Q: The target is a SLAP domain-containing protein from Bacillaceae, and the binder is a 65-residue minibinder.

Target: MQKLLYEPTWDKALSDKDRTLINRVFLETKASTNNKIEFSKIREAFNHKGELLVMVLIHNSTKVEFVFKEEMLHYVENDIVIAAHVFTLPSLISEPGTSMPWTFIFPVETLRSMPALNNGKLEFAIN

Starting design: KKFKDVVVGRYLLKDKKKDTEFASFAYHFLKKYGIDDIIFMDNGKRYRAVVEGDEVVLMEIVEVQ

The two are predicted to dock like this:
């Protein structure tokens, strides 16, 4: 059974409204039966430094832990790759059978075009 | 085109039960990442949330005629 978990520093940073939204996204997902690592987008934003912020649920419906090591991720809007960045996050462990919120930050230099911040999704890069 | 920020709300950072959906993002990013200024979209409208002291200031970004 897939479980929604929070990394401890997230648990202290979330408002009640954040928790409600995240739980709704979790309940709407079918990731628990796919046996792979997937993302469900919660929200995207842009800060004054030009960084793209993409908050997602990381779904691990596999039987093993997953750790981001030199993983190329794409932020995509309307089938167009808006940003591409390699992530190595050794302290972020995605446990088997869990979904966990996380924010991926794309530095300004990794933006290929101006994000519309609408209907975006996060995915692993296709080789 | 020119845009301006119109304040639509001010919210205390520590009042988690009364946070609006938009203030939650600024609160979250500040607590997790130290980010105090974000722009986001909601229901076709563009917003800016800025942390000023112990408050989040929520603004709608509107086009100037």
């Amino acid at each position: 059974m897939q479980k929604l978990l929070y990394e401890p520093t997230w648990d202290k940073a979330l408002s009640d409204k954040d928790r409600t939204l995240i739980n709704r996204v979790f309940l709407e997902t079918k990731a628990s039966t796919n046996n792979k690592i997937e993302f469900s987008k919660i929200r995207e934003a842009f800060n004054h430094k030009g960084e793209l912020l993409v908050m997602v649920l990381i779904h691990n419906s596999t039987k093993v832990e997953f750790v981001f090591k030199e993983e190329m991720l794409h932020y995509v809007e309307n089938d167009i790759v808006i940003a591409a960045h390699v992530f190595t996050l050794p302290s972020l462990i995605s446990e088997p059978g869990t979904s966990m919120p996380w924010t991926f930050i794309f530095p300004v230099e990794t933006l290929r075009s101006m994000p519309a911040l609408n209907n975006g999704k996060l995915e692993f890069a296709i080789n | 085109k020119k845009f301006k920020d119109v304040v639509v709300g001010r919210y205390l950072l520590k009042d988690k039960k009364k946070d609006t959906e938009f203030a939650s993002f600024a609160y979250h990013f500040l607590k997790k990442y130290g980010i105090d200024d974000i722009i986001f979209m909601d229901n076709g409208k563009r917003y800016r949330a800025v942390v000023e002291g112990d408050e989040v200031v929520l603004m709608e970004i509107v086009e100037v005629q």

What is the site like?

A: It spans helices, strands and loops of the target. Nonpolar side chains such as Trp10, Leu14, Leu53 and Met55 share it with charged ones such as Lys17, Asp18, Arg24 and Arg43. All structures and binding effects here are computed, not measured.

Q: Does H28F, in the binder's first helix, favour or disfavour binding?

A: It is predicted to favour binding, and this variant becomes the working design, the baseline for further substitutions. His28 rests against the target's Trp10, Leu14 and Met55; Phe28 keeps these and adds Ala13. A wholly nonpolar ring probably suits this greasy patch better.

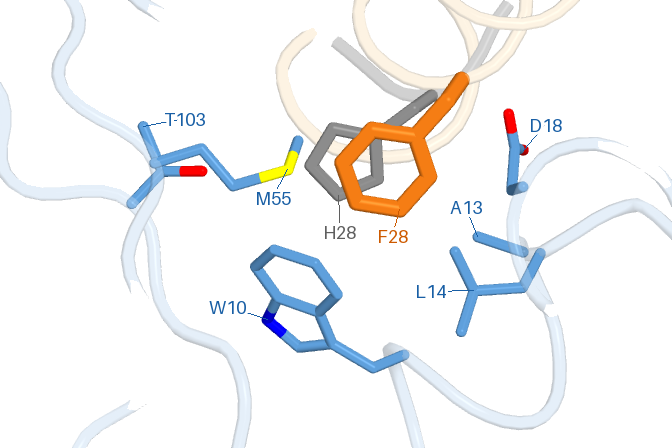
H28F, with the old side chain gray, the new one orange, and target residues Trp10, Ala13, Leu14, Asp18, Met55 and Thr103 blue. The close-ups each come from a single predicted structure, whose polar contacts are dashed; the discussion ignores those that don't recur across predictions.

Q: Do K31V, D37Q and M41W together make the binder stick better?

A: No, predicted binding is far worse. Beforehand, the binder's helical Lys31 touches target Ala13, while Asp37 and Met41, on its second strand, touch target His48 and Leu117 respectively. The variant cannot be placed reliably, and no single substitution can be blamed.

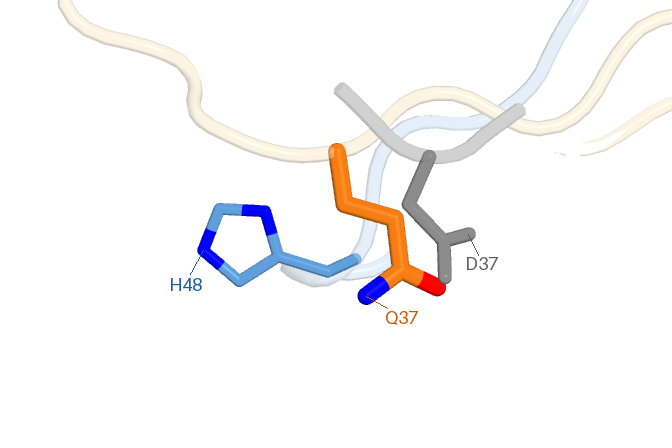
D37Q beside target His48.

Q: Does F28V hurt or help?

A: It hurts predicted binding. Valine still reaches the target's Trp10 and Ala13 but loses Leu14 and Met55, apparently being too short to span the patch.

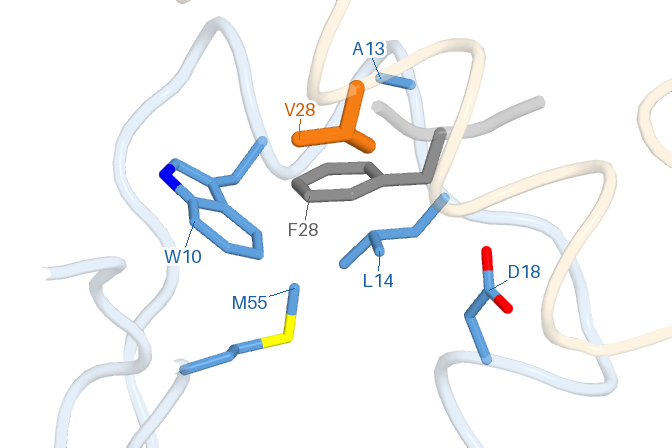
F28V with target Trp10, Ala13, Leu14, Asp18 and Met55.

Q: Is K32W, further along that helix, favourable?

A: It is expected to disfavour binding. Lys32 hydrogen-bonds to the target's Thr9 and lies against its Trp10. With tryptophan the binder's placement is uncertain, so a poor fit for the bulky ring is only a guess.

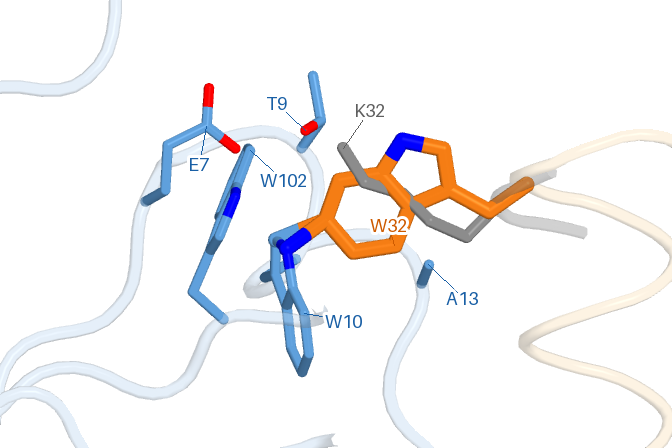
K32W with target Glu7, Thr9, Trp10, Ala13 and Trp102.

Q: Does S24F, also in the first helix, improve binding?

A: No, it makes modelled binding worse. Ser24 hydrogen-bonds to the target's Ser15 and Asp18, and phenylalanine trades those bonds for contact with target Leu14. This polar spot seems to suit a small side chain.

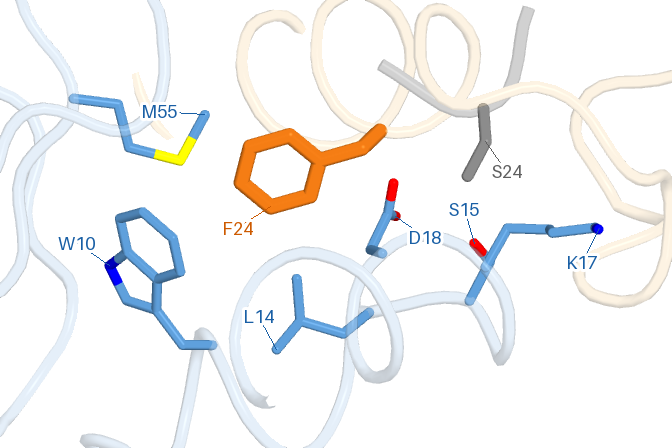
S24F with target residues including Leu14, Ser15, Lys17 and Asp18.

Q: Does D19Y, in the loop before that helix, help or hurt?

A: It helps in the prediction and joins the working design. Both residues hydrogen-bond to target Lys17 through their backbone, so the contacts do not explain the gain.

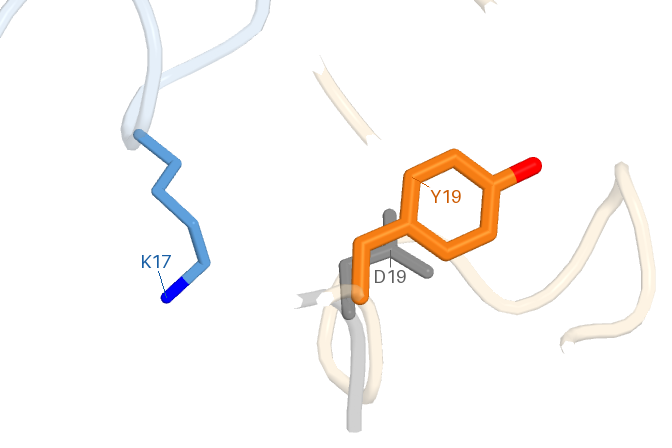
D19Y beside target Lys17.

Q: Does F28L favour or disfavour binding?

A: It disfavours computed binding. Like valine, leucine keeps the target's Trp10 and Ala13 but loses Leu14 and Met55. Being hydrophobic is apparently not enough without the reach and flat shape of a ring.

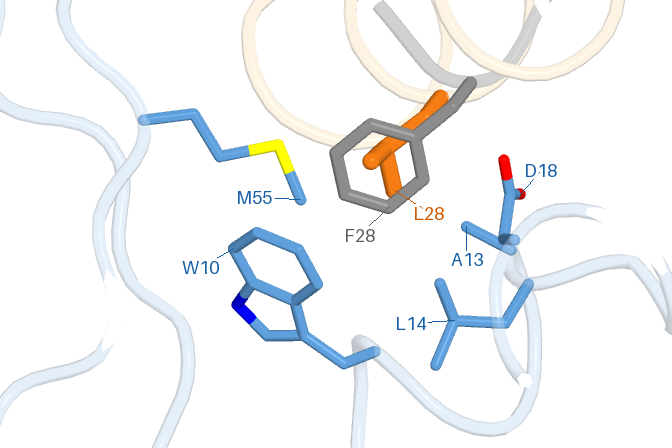
F28L with target Trp10, Ala13, Leu14, Asp18 and Met55.

Q: Does the binder hold on better with K32L?

A: No, it is predicted to bind worse. Leucine sits against the target's Thr9 and Trp10 but cannot make lysine's hydrogen bond to Thr9. Lysine may suit this spot because it offers both a nonpolar stem and a polar tip.

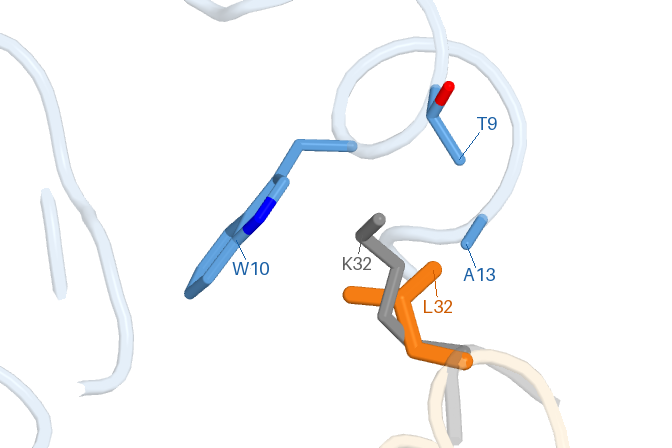
K32L with target Thr9, Trp10 and Ala13.

Q: Does F22P, near the start of the first helix, hurt or help?

A: Neither: predicted binding is about level, so the working design stands. Phe22's contact with target Arg43 disappears, while the binder's Asp42 gains a salt bridge to that arginine. Proline is often tolerated in a helix's first turn, which may apply here.

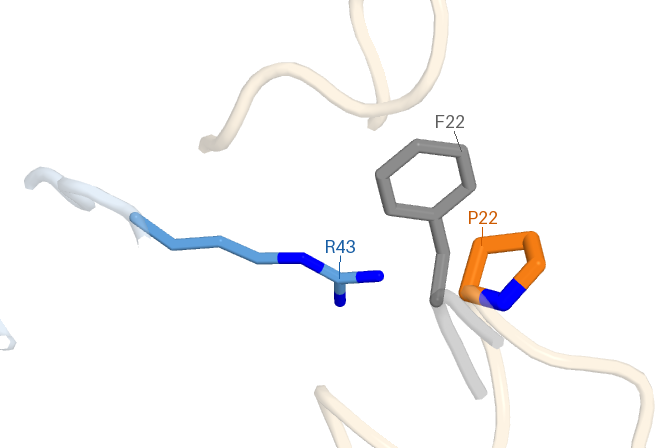
F22P beside target Arg43.

Q: Is the loop substitution K16E favourable or unfavourable?

A: It favours modelled binding and is carried forward. Lys16 has no lasting target contact in the working design, whereas Glu16 grazes target Ser15. The binder's Lys31 also gains a hydrogen bond to the backbone of target Ala13. Reversing the charge may ease repulsion from target Arg19, which is near Lys16 in the starting design.

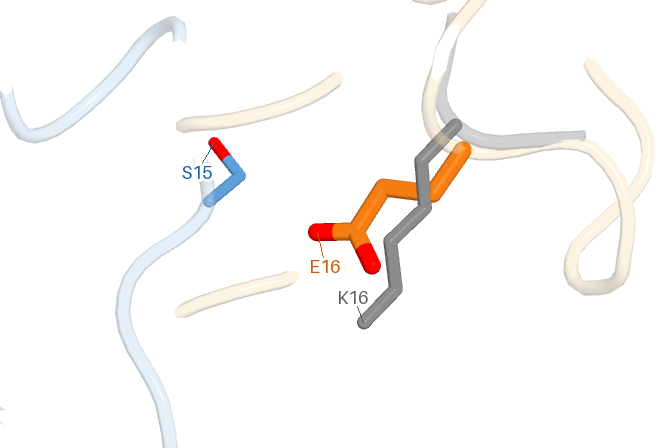
K16E beside target Ser15.

Q: Do E21A and S24A together strengthen binding?

A: No, they weaken it in the prediction. The binder's helical Glu21 forms salt bridges with target Arg24 and Arg43, and its Ser24 hydrogen-bonds to target Ser15. The alanines lose these polar links, though their separate costs cannot be told apart.

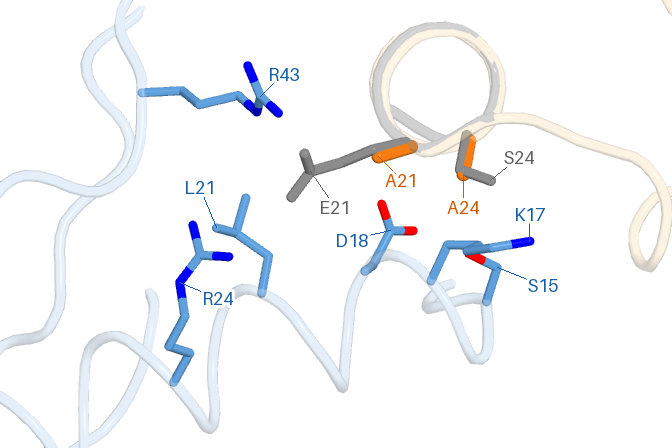
E21A and S24A with target Ser15, Lys17, Asp18, Leu21, Arg24 and Arg43.

Q: Does pairing Y19M with T20S help or hurt?

A: It helps computed binding, and both enter the working design. These loop positions only brush target Lys17 before and after, leaving the reason unclear.

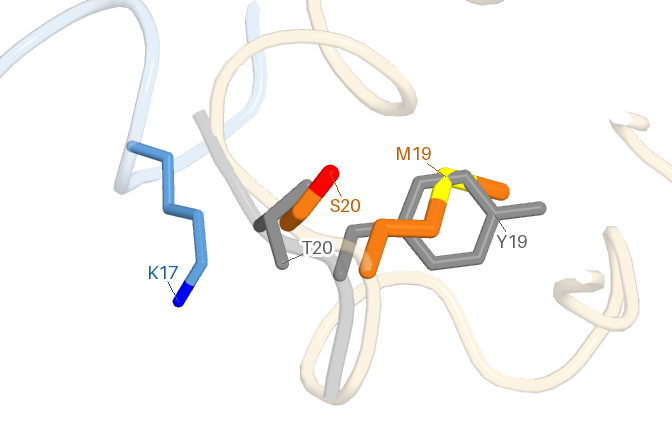
Y19M and T20S beside target Lys17.

Q: Do F22L, F29A and L30Y, all in the first helix, favour binding?

A: They are predicted to favour it, and all are kept. Ala29 gives up Phe29's contacts with the target's Leu53, Met55 and Thr103. The binder's Leu22 just reaches target Arg43, and its position 30 has no regular partner either way. Elsewhere, binder Glu21 gains contact with target Leu21, and binder Asp42 a salt bridge with target Arg43, while binder Ser24 loses its hydrogen bonds. The helix may settle differently, but no one substitution can take the credit.

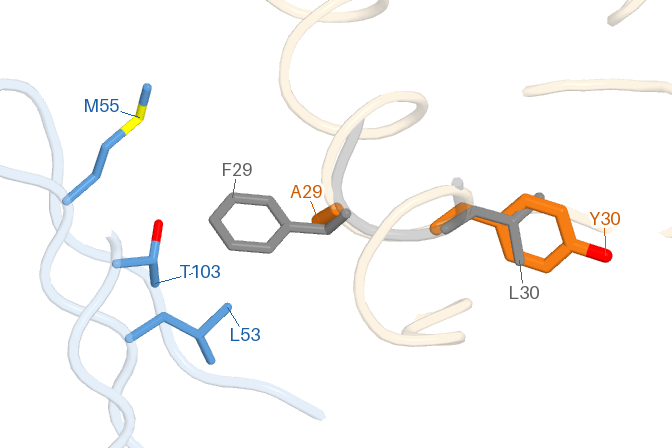
F29A and L30Y with target Leu53, Met55 and Thr103.

Q: Does I39F, on the second strand, make the binder stick better?

A: No, predicted binding stays roughly where it was, and Ile39 remains. The backbone hydrogen bond with target Phe46 persists, and the new ring leans on that residue without evident benefit.

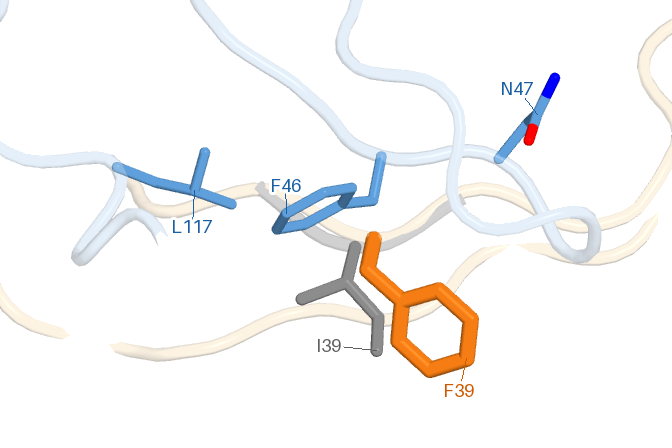
I39F with target Phe46, Asn47 and Leu117.

Q: Does I39T hurt or help?

A: Neither, as modelled, so it is not adopted. Threonine also touches target Phe46 and keeps the backbone bond. This position seems to work mainly through its backbone, as is common where strands pair.

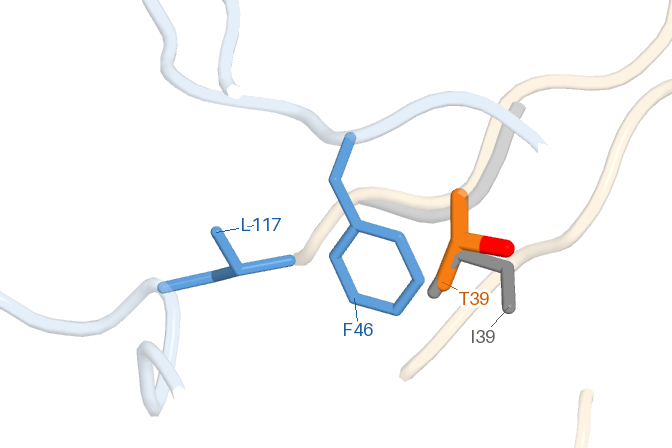
I39T with target Phe46 and Leu117.

Q: Does E21F favour or disfavour binding?

A: It is expected to disfavour binding. The ring lies against the target's Lys17 and Thr20, giving up contact with its Leu21 and the salt bridges to its Arg24 and Arg43. Nonpolar contact apparently cannot replace a negative charge facing those arginines.

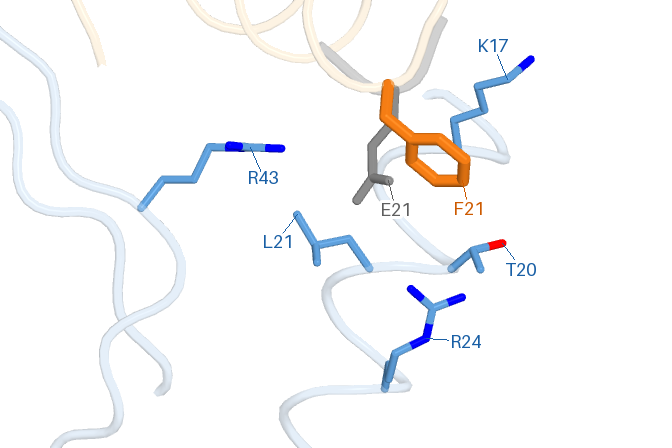
E21F with target Lys17, Thr20, Leu21, Arg24 and Arg43.

Q: Does F28Y improve binding?

A: No, it makes predicted binding far worse. Tyrosine retains the target's Trp10, Ala13 and Leu14 and even hydrogen-bonds to its Thr103, so the contacts alone do not explain the drop. The hydroxyl may crowd the patch, or cost more to strip of water than its bond repays.

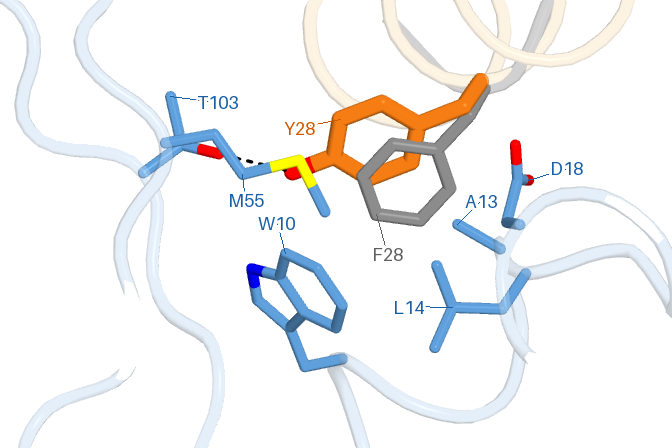
F28Y with target Trp10, Ala13, Leu14, Asp18, Met55 and Thr103.

Q: Does D37Q on its own help or hurt?

A: Neither, by prediction, and Asp37 stays. Both residues touch target His48 and pair with it backbone to backbone. This suggests the earlier loss with K31V and M41W was not due to D37Q alone, although the working design has changed since.

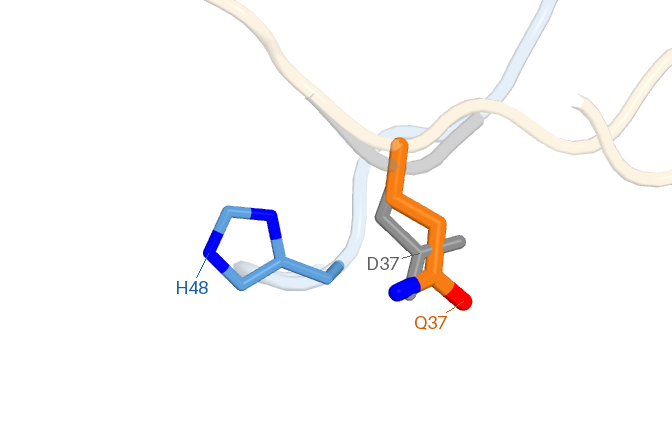
D37Q next to target His48.

Q: Are I35D and D42E together favourable or unfavourable?

A: They are neither in computed binding, and are not kept. In a binder loop, Asp35 trades Ile35's contact with target Leu53 for a hydrogen bond to target Asn47, but sits near the like charge of target Glu51. On the second strand, Glu42 preserves the salt bridge to target Arg43. Gains and losses may cancel.

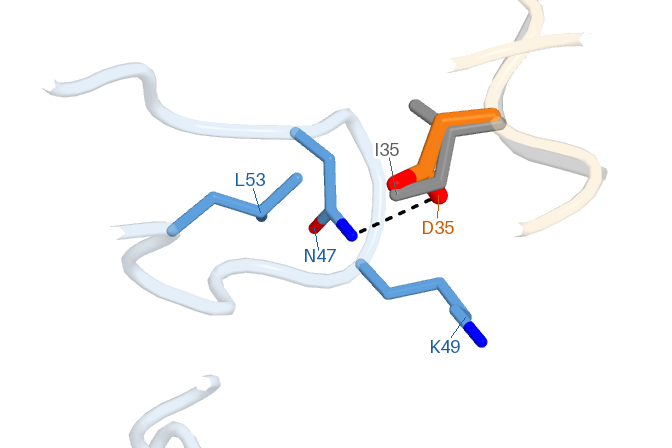
I35D with target Asn47, Lys49 and Leu53.

Q: Which design is best overall?

A: The working design carrying K16E, D19M, T20S, F22L, H28F, F29A and L30Y. It is predicted to bind far better than the start, and its interface is modelled with confidence.

Final design: KKFKDVVVGRYLLKDEKKMSELASFAYFAYKKYGIDDIIFMDNGKRYRAVVEGDEVVLMEIVEVQ

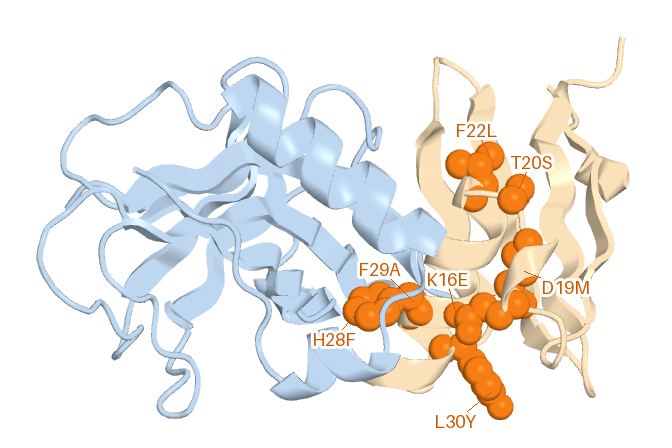
The whole final complex, with the target pale blue, the binder pale orange and side chains that differ from the start as orange spheres.

Q: What does this target want from a binder?

A: On the binder's helix, the predictions favour phenylalanine at 28 against the target's Trp10, Ala13 and Leu14, glutamate at 21 facing target Arg24 and Arg43, and lysine at 32 reaching target Thr9 and Trp10. The binder's Phe25 and Tyr33 add packing, though neither is varied.

The binder's second strand pairs with target Phe46 and His48 through its backbone, and positions 37 and 39 tolerate the side chains tried singly. In the loop before the helix, the predictions prefer glutamate to lysine at 16, and an uncharged residue to aspartate at 19. Met19 with Ser20, and Leu22 with Ala29 and Tyr30, are supported only as sets.

The predictions argue against aliphatic side chains or polar rings at binder position 28, especially tyrosine, against a bulky ring at 24, and against exchanging the charged residues at 21 and 32 for hydrophobic ones.